# Substitutions in a minibinder against a DUF3788 protein

The surface this binder covers is a set of strands and their flanking loops, where nonpolar side chains lie among lysines, arginines and acidic residues. It belongs to a DUF3788 domain-containing protein from Bacillota.

Target sequence: MLEKVPTSEDLISLIGKPLFEVWTSLCNMIDQKYDMEHLWNDGGKAWAYEYKYRRGGKTLCALYAKENCFGFMVIFGKNEREKFEEDKQNYSIEVQKIYNEAKTYHDGKWMMFELTDASLITDMEKLLLIKRKPNKK

The 69-residue minibinder meets it with its second and third helices and the neighbouring loops.

Starting binder: MSLREEAQELYEEAARLARENDIEAEQRMFIEYLHDKLEGYMEDGREANDEELEEIIASLKEMIEEIKQ

This is the structural model for those sequences.
Amino acid sequence: MLEKVPTSEDLISLIGKPLFEVWTSLCNMIDQKYDMEHLWNDGGKAWAYEYKYRRGGKTLCALYAKENCFGFMVIFGKNEREKFEEDKQNYSIEVQKIYNEAKTYHDGKWMMFELTDASLITDMEKLLLIKRKPNKK
Amino acid sequence: MSLREEAQELYEEAARLARENDIEAEQRMFIEYLHDKLEGYMEDGREANDEELEEIIASLKEMIEEIKQ
Repeated sequence: MLEKVPTSEDLISLIGKPLFEVWTSLCNMIDQKYDMEHLWNDGGKAWAYEYKYRRGGKTLCALYAKENCFGFMVIFGKNEREKFEEDKQNYSIEVQKIYNEAKTYHDGKWMMFELTDASLITDMEKLLLIKRKPNKK
Repeated sequence: MSLREEAQELYEEAARLARENDIEAEQRMFIEYLHDKLEGYMEDGREANDEELEEIIASLKEMIEEIKQ
């Protein structure tokens, strides 16, 4: 856990204002639908920050930030992959490509989506619906 | 040793390696994900069966090897 969480100004300086607006839109979508704990961590080796949505011993997703770049990460277990496969053709081509190329361990596929604009937010919302039903109205 | 005990030992090794090395945040998150499943938090909220425990074990072994590289 970070000693000091990044401010909005820290994030704008790191990823730029246009990407910060996409980040905010994505977070607002998640916050509207899900009652989750919000956890800031260091970003590890490749990223500056990790912003994790977690509750009840399960992680829903995480956002990652580094210079001029942010990513959205979700992990699909076997049942979630089966659900995605049933509806795969209704996702954007970019999401299908990342899913097909993402590494699958024996039990888990982790997908990192690097967002450049808001065009994928609707697809990210669909991915979250596979993991968890919204618990807000 | 049971499958659950084996998985727990592998998780503890992966967690130790994660603390001792500068690993990717994604690897850290995946180790947490596998631990969540081992603690009875499958995607649908049930406990892992033997087949699922074997998959968790295999994933932990693969993660440990990646960290050691």

All structures and outcomes here come from computational prediction, so real binding may differ. Each candidate is made from the best design so far, called the baseline, and compared with it. Substituted positions always belong to the binder, and the residues they touch belong to the target.

## Y to M at position 33 and A to R at position 58

Y33 in helix 2 rests on target I75 and hydrogen-bonds to the G77 backbone, while A58 in helix 3 touches H106. What happens with methionine and arginine in their places?

The pair is predicted to impair binding. M33 keeps I75 but loses the hydrogen bond, and R58 finds no lasting partner. Either substitution could be responsible, and neither is kept.

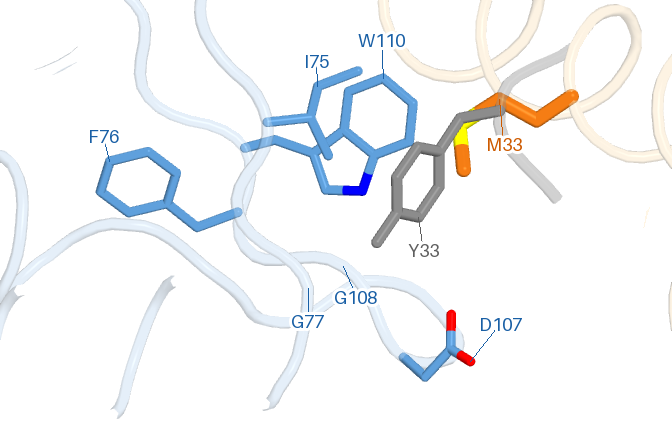
Y to M at position 33 near target I75 and G77, with the old side chain gray, the new one orange and target residues blue. Dashes in these pictures mark polar contacts in a single prediction; a bond that most other predictions lack is treated as absent in the text.

## R to Y at position 28

R28 in helix 2 forms salt bridges with target D42 and E50 and hydrogen-bonds to the D42 backbone. How does tyrosine compare?

This candidate is predicted to bind worse. Y28 makes no stable contact, probably because a neutral ring cannot replace a positive charge between two acids.

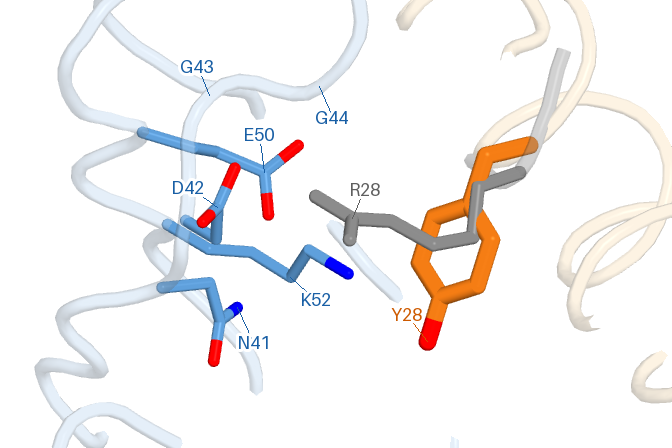
R to Y at position 28, beside target D42 and E50.

## E to D at position 55

E55 in helix 3 lies against target H106 and D107, close to the latter's negative charge. What does a shorter acid do?

It is predicted to improve binding, and this candidate becomes the baseline. D55 keeps both contacts and gains a salt bridge with target K78. The shorter side chain may help mainly by easing repulsion from D107.

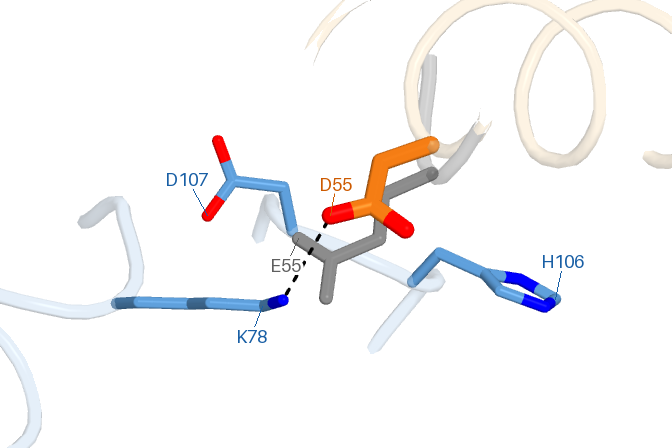
E to D at position 55, with target K78, H106 and D107.

## A to H at position 25

A25 in helix 2 sits against target G43 and Y64. How does histidine fare there?

The predicted effect is strongly negative. H25 keeps Y64 and hydrogen-bonds to target E50, but binder R28 loses its hold on D42, and binder I23 its backbone bond to K45. The larger ring probably pushes its neighbours out of place.

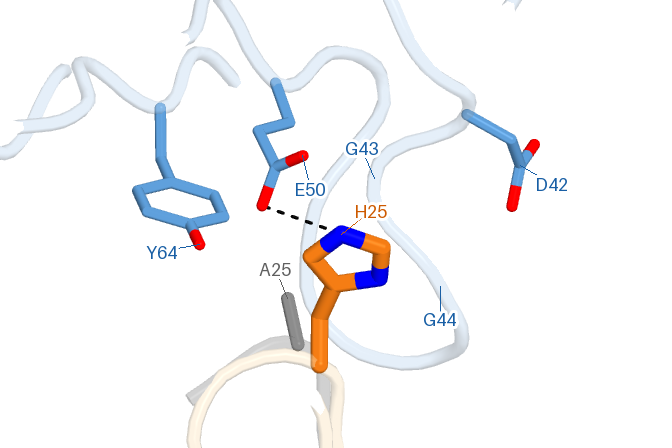
A to H at position 25, among target G43, E50 and Y64.

## Y to N at position 41 and A to E at position 58

In the baseline, loop residue Y41 has no regular target partner, and A58 touches target H106. What follows from asparagine and glutamate?

The candidate is predicted to bind better, so both substitutions carry forward. Binder N41 settles against target G57, E58 stays on H106, and binder E43 gains a salt bridge with K131. The smaller asparagine may let the loop seat more closely, though this pair alone cannot assign the credit.

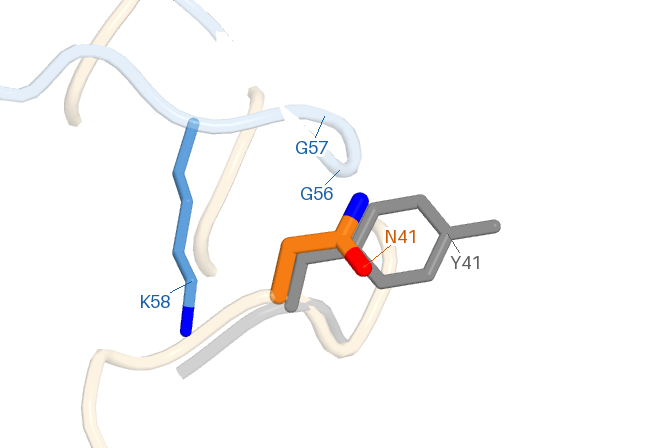
Y to N at position 41, next to target G56, G57 and K58.

## Y to N at position 33

Y33 now touches target I75 and hydrogen-bonds to D107. What if it becomes asparagine?

Predicted binding is about the same, and the baseline stands. N33 still reaches I75, while binder K37 gains a hydrogen bond to the D107 backbone. The aromatic ring appears dispensable.

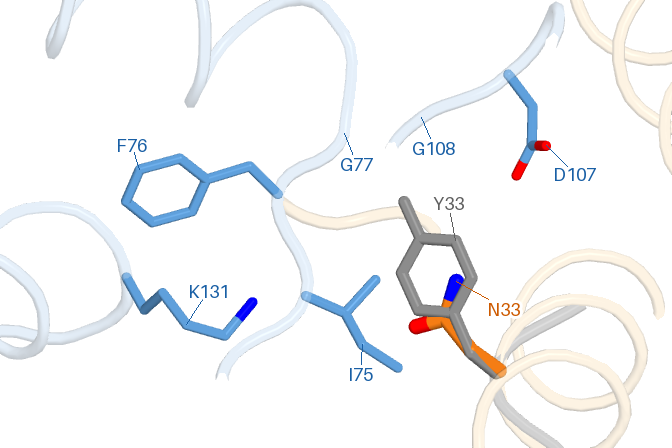
Y to N at position 33, near target I75 and D107.

## D to N at position 55

D55 pairs with target K78 and lies against H106 and D107. How does its neutral counterpart perform?

There is little predicted change, so D55 stays. N55 loses the salt bridge but retains the other two contacts. This suggests that a short side chain avoiding repulsion from D107 matters more than the pairing with K78.

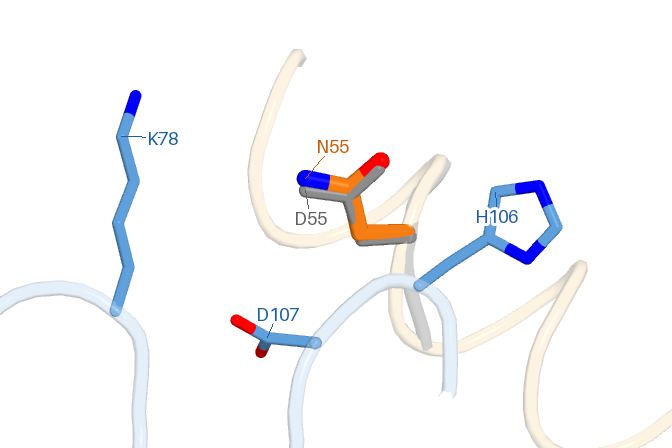
D to N at position 55, with target K78, H106 and D107.

## D to P at position 55

What happens when the same aspartate, in touch with target K78, H106 and D107, gives way to proline?

Proline is predicted to impair binding. It keeps H106 and D107 and loses K78, just as asparagine does, but now binder M42 and E43 both lose their backbone bonds to target K58. Its rigid backbone may distort helix 3 and shift the preceding loop.

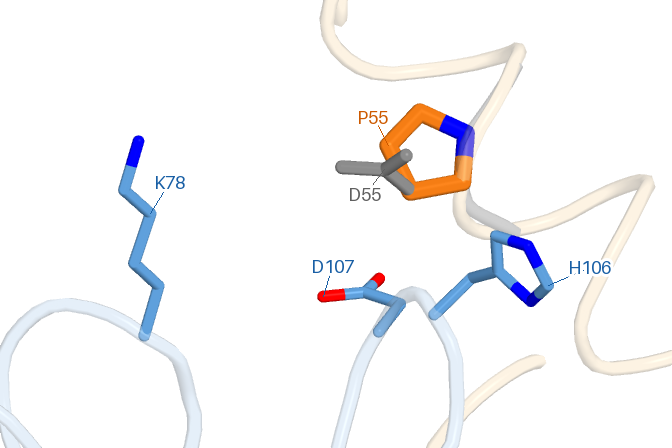
D to P at position 55, beside target K78, H106 and D107.

## E to K at position 43

Loop residue E43 forms salt bridges with target K131 and R132, and its backbone bonds to K58. What does reversing its charge do?

The predicted effect is negative. K43 only grazes K58, and both salt bridges disappear. The target's cluster of positive charges probably repels the lysine.

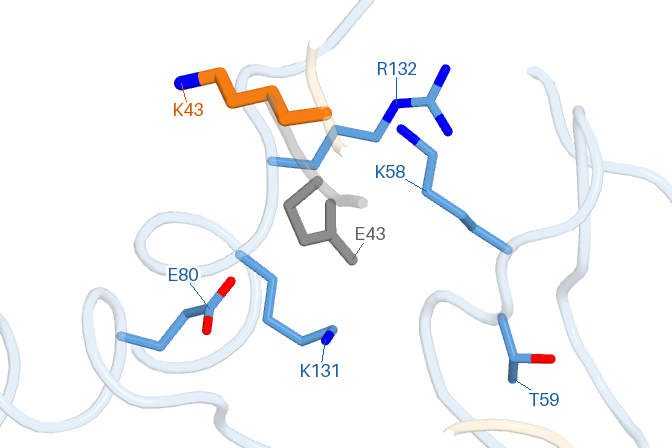
E to K at position 43, near target K58, K131 and R132.

## F to M at position 30

F30 in helix 2 nestles among target I75, Y105, G108 and W110. How does methionine compare?

The candidate is predicted to bind about as well, and F30 remains. M30 touches the same four residues, suggesting that a flexible nonpolar chain can cover this patch much as the ring does.

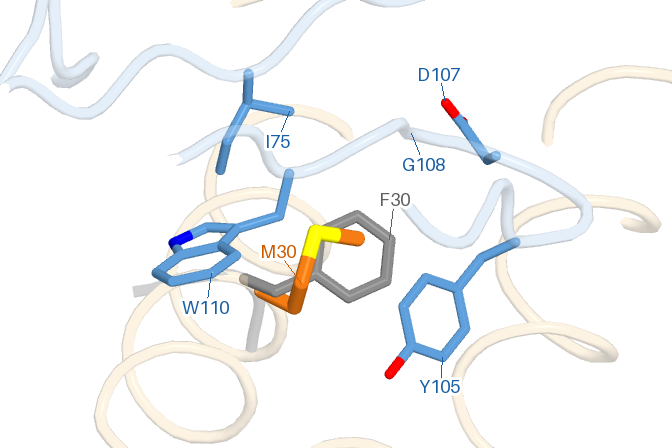
F to M at position 30, among target I75, Y105, G108 and W110.

## M to Y at position 42

Loop residue M42 meets target K58 through a backbone hydrogen bond. What comes of giving it a tyrosine side chain?

This substitution is predicted to impair binding. Y42 hardly reaches K58, and neighbouring binder E43 loses its links to K58 and K131. The ring may reshape the loop, which would explain how a side chain can affect a backbone contact.

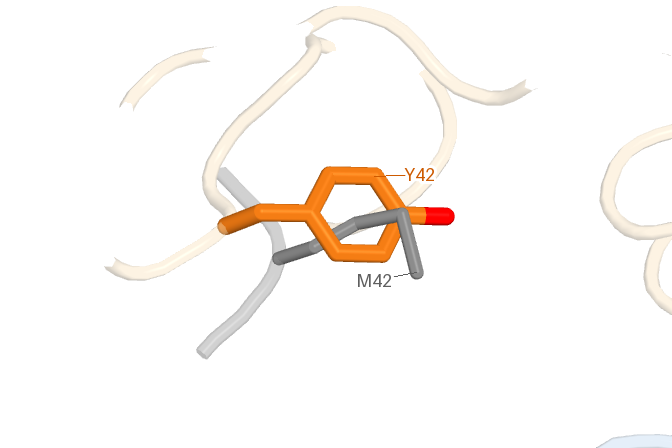
M to Y at position 42, with no target residue close enough to draw.

## Y to Q at position 33

With Y33 resting on target I75 and bonded to D107, what difference does glutamine make?

The predicted effect is roughly neutral, leaving the baseline in place. Q33 touches I75 and hydrogen-bonds to its backbone. Like asparagine, it seems able to stand in for tyrosine at this partly polar spot.

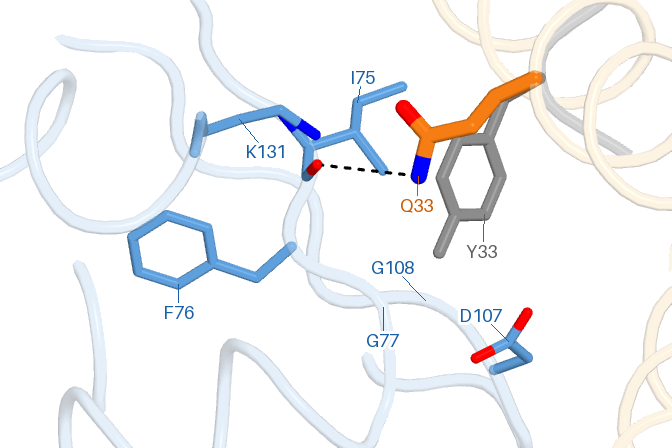
Y to Q at position 33, near target I75 and D107.

## E to F at position 26 and E to I at position 62

E26 in helix 2 lies on target M73, W110 and M112. E62 in helix 3 pairs with K103 and touches Y105. How do two nonpolar replacements fare?

Together they are predicted to impair binding greatly. F26 touches Y105 and W110 but leaves both methionines, I62 has no lasting contact, and binder F30 loses I75. Crowding by the new ring and the missing salt bridge are both plausible causes, and this candidate cannot separate them.

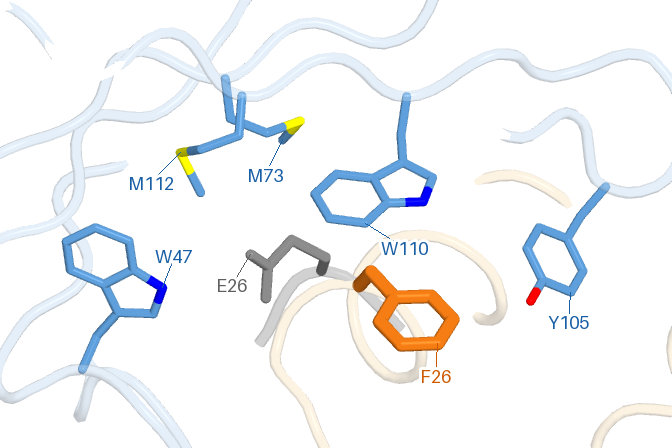
E to F at position 26, among target M73, Y105, W110 and M112.

## F to D at position 30

F30 covers target I75, Y105, G108 and W110. What happens with aspartate there?

This candidate is predicted to bind far worse. D30 touches Y105 and hydrogen-bonds to W110, but no longer reaches I75 or G108. One hydrogen bond probably cannot repay the lost packing and the cost of placing a charge in a nonpolar patch.

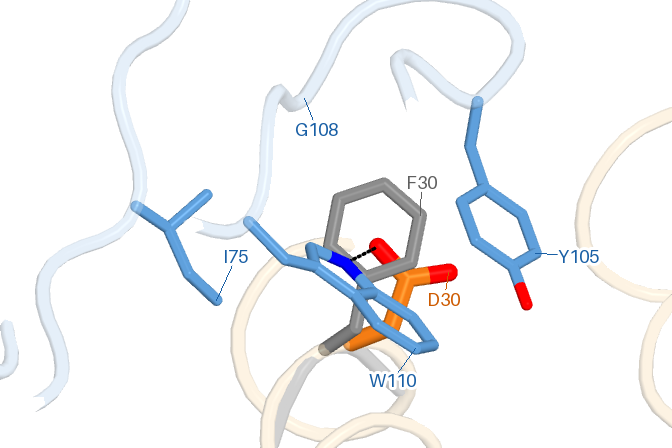
F to D at position 30, with target I75, Y105, G108 and W110.

## E to S at position 24

E24, in the loop before helix 2, leans on target K45. What does serine change?

Predicted binding hardly moves, and E24 stays. S24 has no regular partner and binder I23 loses its backbone bond to K45, while binder E26 gains a hydrogen bond to W47. The contact made by E24 seems to contribute little.

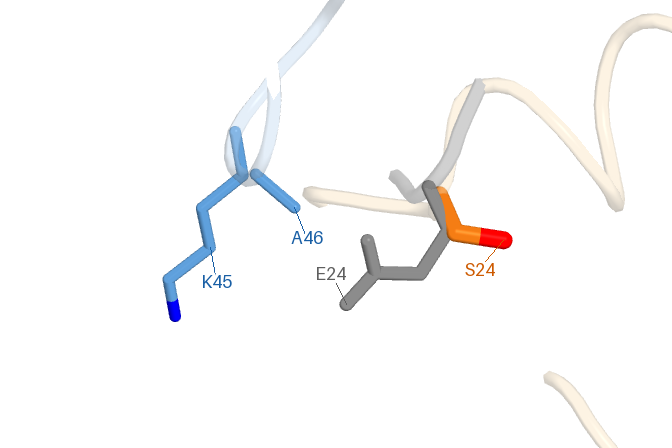
E to S at position 24, beside target K45 and A46.

## E to A at position 32 and D to T at position 36

In helix 2, E32 forms salt bridges with target K52 and R54 and hydrogen-bonds to T59, while D36 also pairs with R54. What results from alanine and threonine?

The predicted effect is large and negative. A32 loses touch with the target, while T36 bonds to the G57 backbone and rests on K58. Losing the acids that face K52 and R54 is the likely cause, though the share of each is unknown.

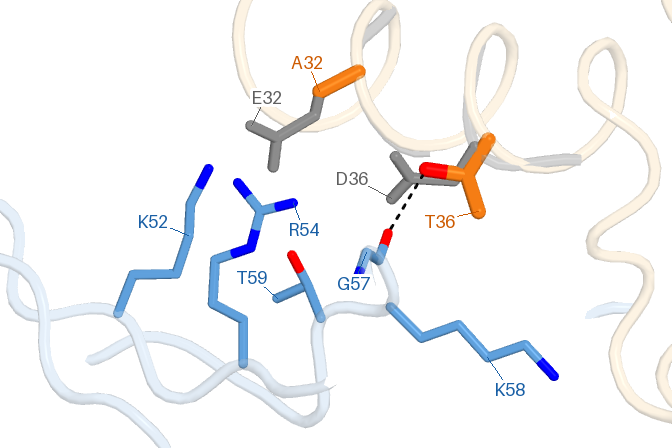
E to A at position 32 and D to T at position 36, near target K52, R54, G57, K58 and T59.

## E to S at position 24 and N to Y at position 41

Binder E24 touches target K45, and binder N41 touches G57. What happens when serine is combined with the original tyrosine?

The combination is predicted to bind worse. Neither new residue holds a target contact. Since serine alone makes little difference, the tyrosine is probably responsible, which supports a role for asparagine in seating this loop.

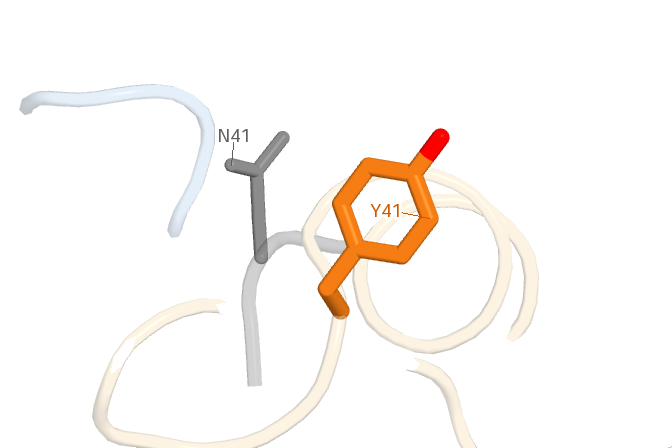
N to Y at position 41, with the old binder laid onto the new pose and no target residue close enough to draw.

## S to D at position 59

S59 in helix 3 hydrogen-bonds to the backbone of target H106 and D107. How does aspartate fare there?

It is predicted to improve binding and joins the baseline. D59 bonds to the backbone of H106, D107 and G108 and to the H106 side chain, and also touches Y105. A carboxylate can accept several hydrogen bonds at once, which apparently outweighs the nearby negative charge of D107.

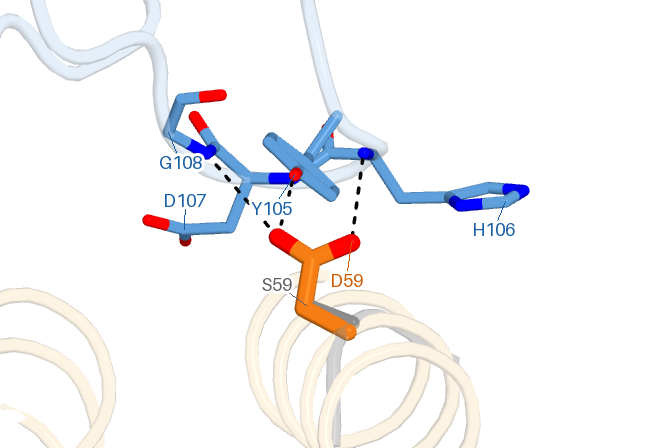
S to D at position 59, against target Y105, H106, D107 and G108.

## The resulting design and what this target wants

The best design carries Y to N at position 41, E to D at position 55, A to E at position 58 and S to D at position 59. It is predicted to bind far better than the starting binder, and its interface is modelled with confidence.

Final binder: MSLREEAQELYEEAARLARENDIEAEQRMFIEYLHDKLEGNMEDGREANDEELEDIIEDLKEMIEEIKQ

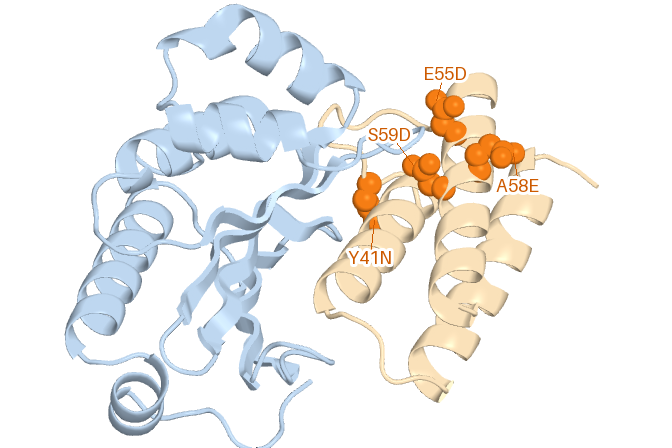
The whole final complex, with the target pale blue, the binder pale orange and side chains that differ from the start as orange spheres.

Along helix 2, the predictions favor a large nonpolar side chain at position 30, either phenylalanine or methionine, over target I75, Y105 and W110. Around it they favor matched charges: arginine at 28 for target D42 and E50, and acids at 32 and 36, tested only together, for K52 and R54. Position 25 appears best kept small, and the glutamates at 26 and 62 are preferred to the nonpolar pair tried. Position 33 tolerates either amide, and loop position 24 tolerates serine.

In the loop after helix 2, the predictions favor asparagine at 41, methionine at 42 and an acid at 43 facing target K131 and R132. In helix 3, they favor short polar side chains against the target loop from H106 to G108: aspartate or asparagine at 55, and aspartate at 59.

They weigh against bulk at 25, an acid at 30, tyrosine at 28, 41 or 42, a positive charge at 43 and proline at 55. A new hydrogen bond is no guarantee of better predicted binding when it comes at the cost of existing packing or salt bridges.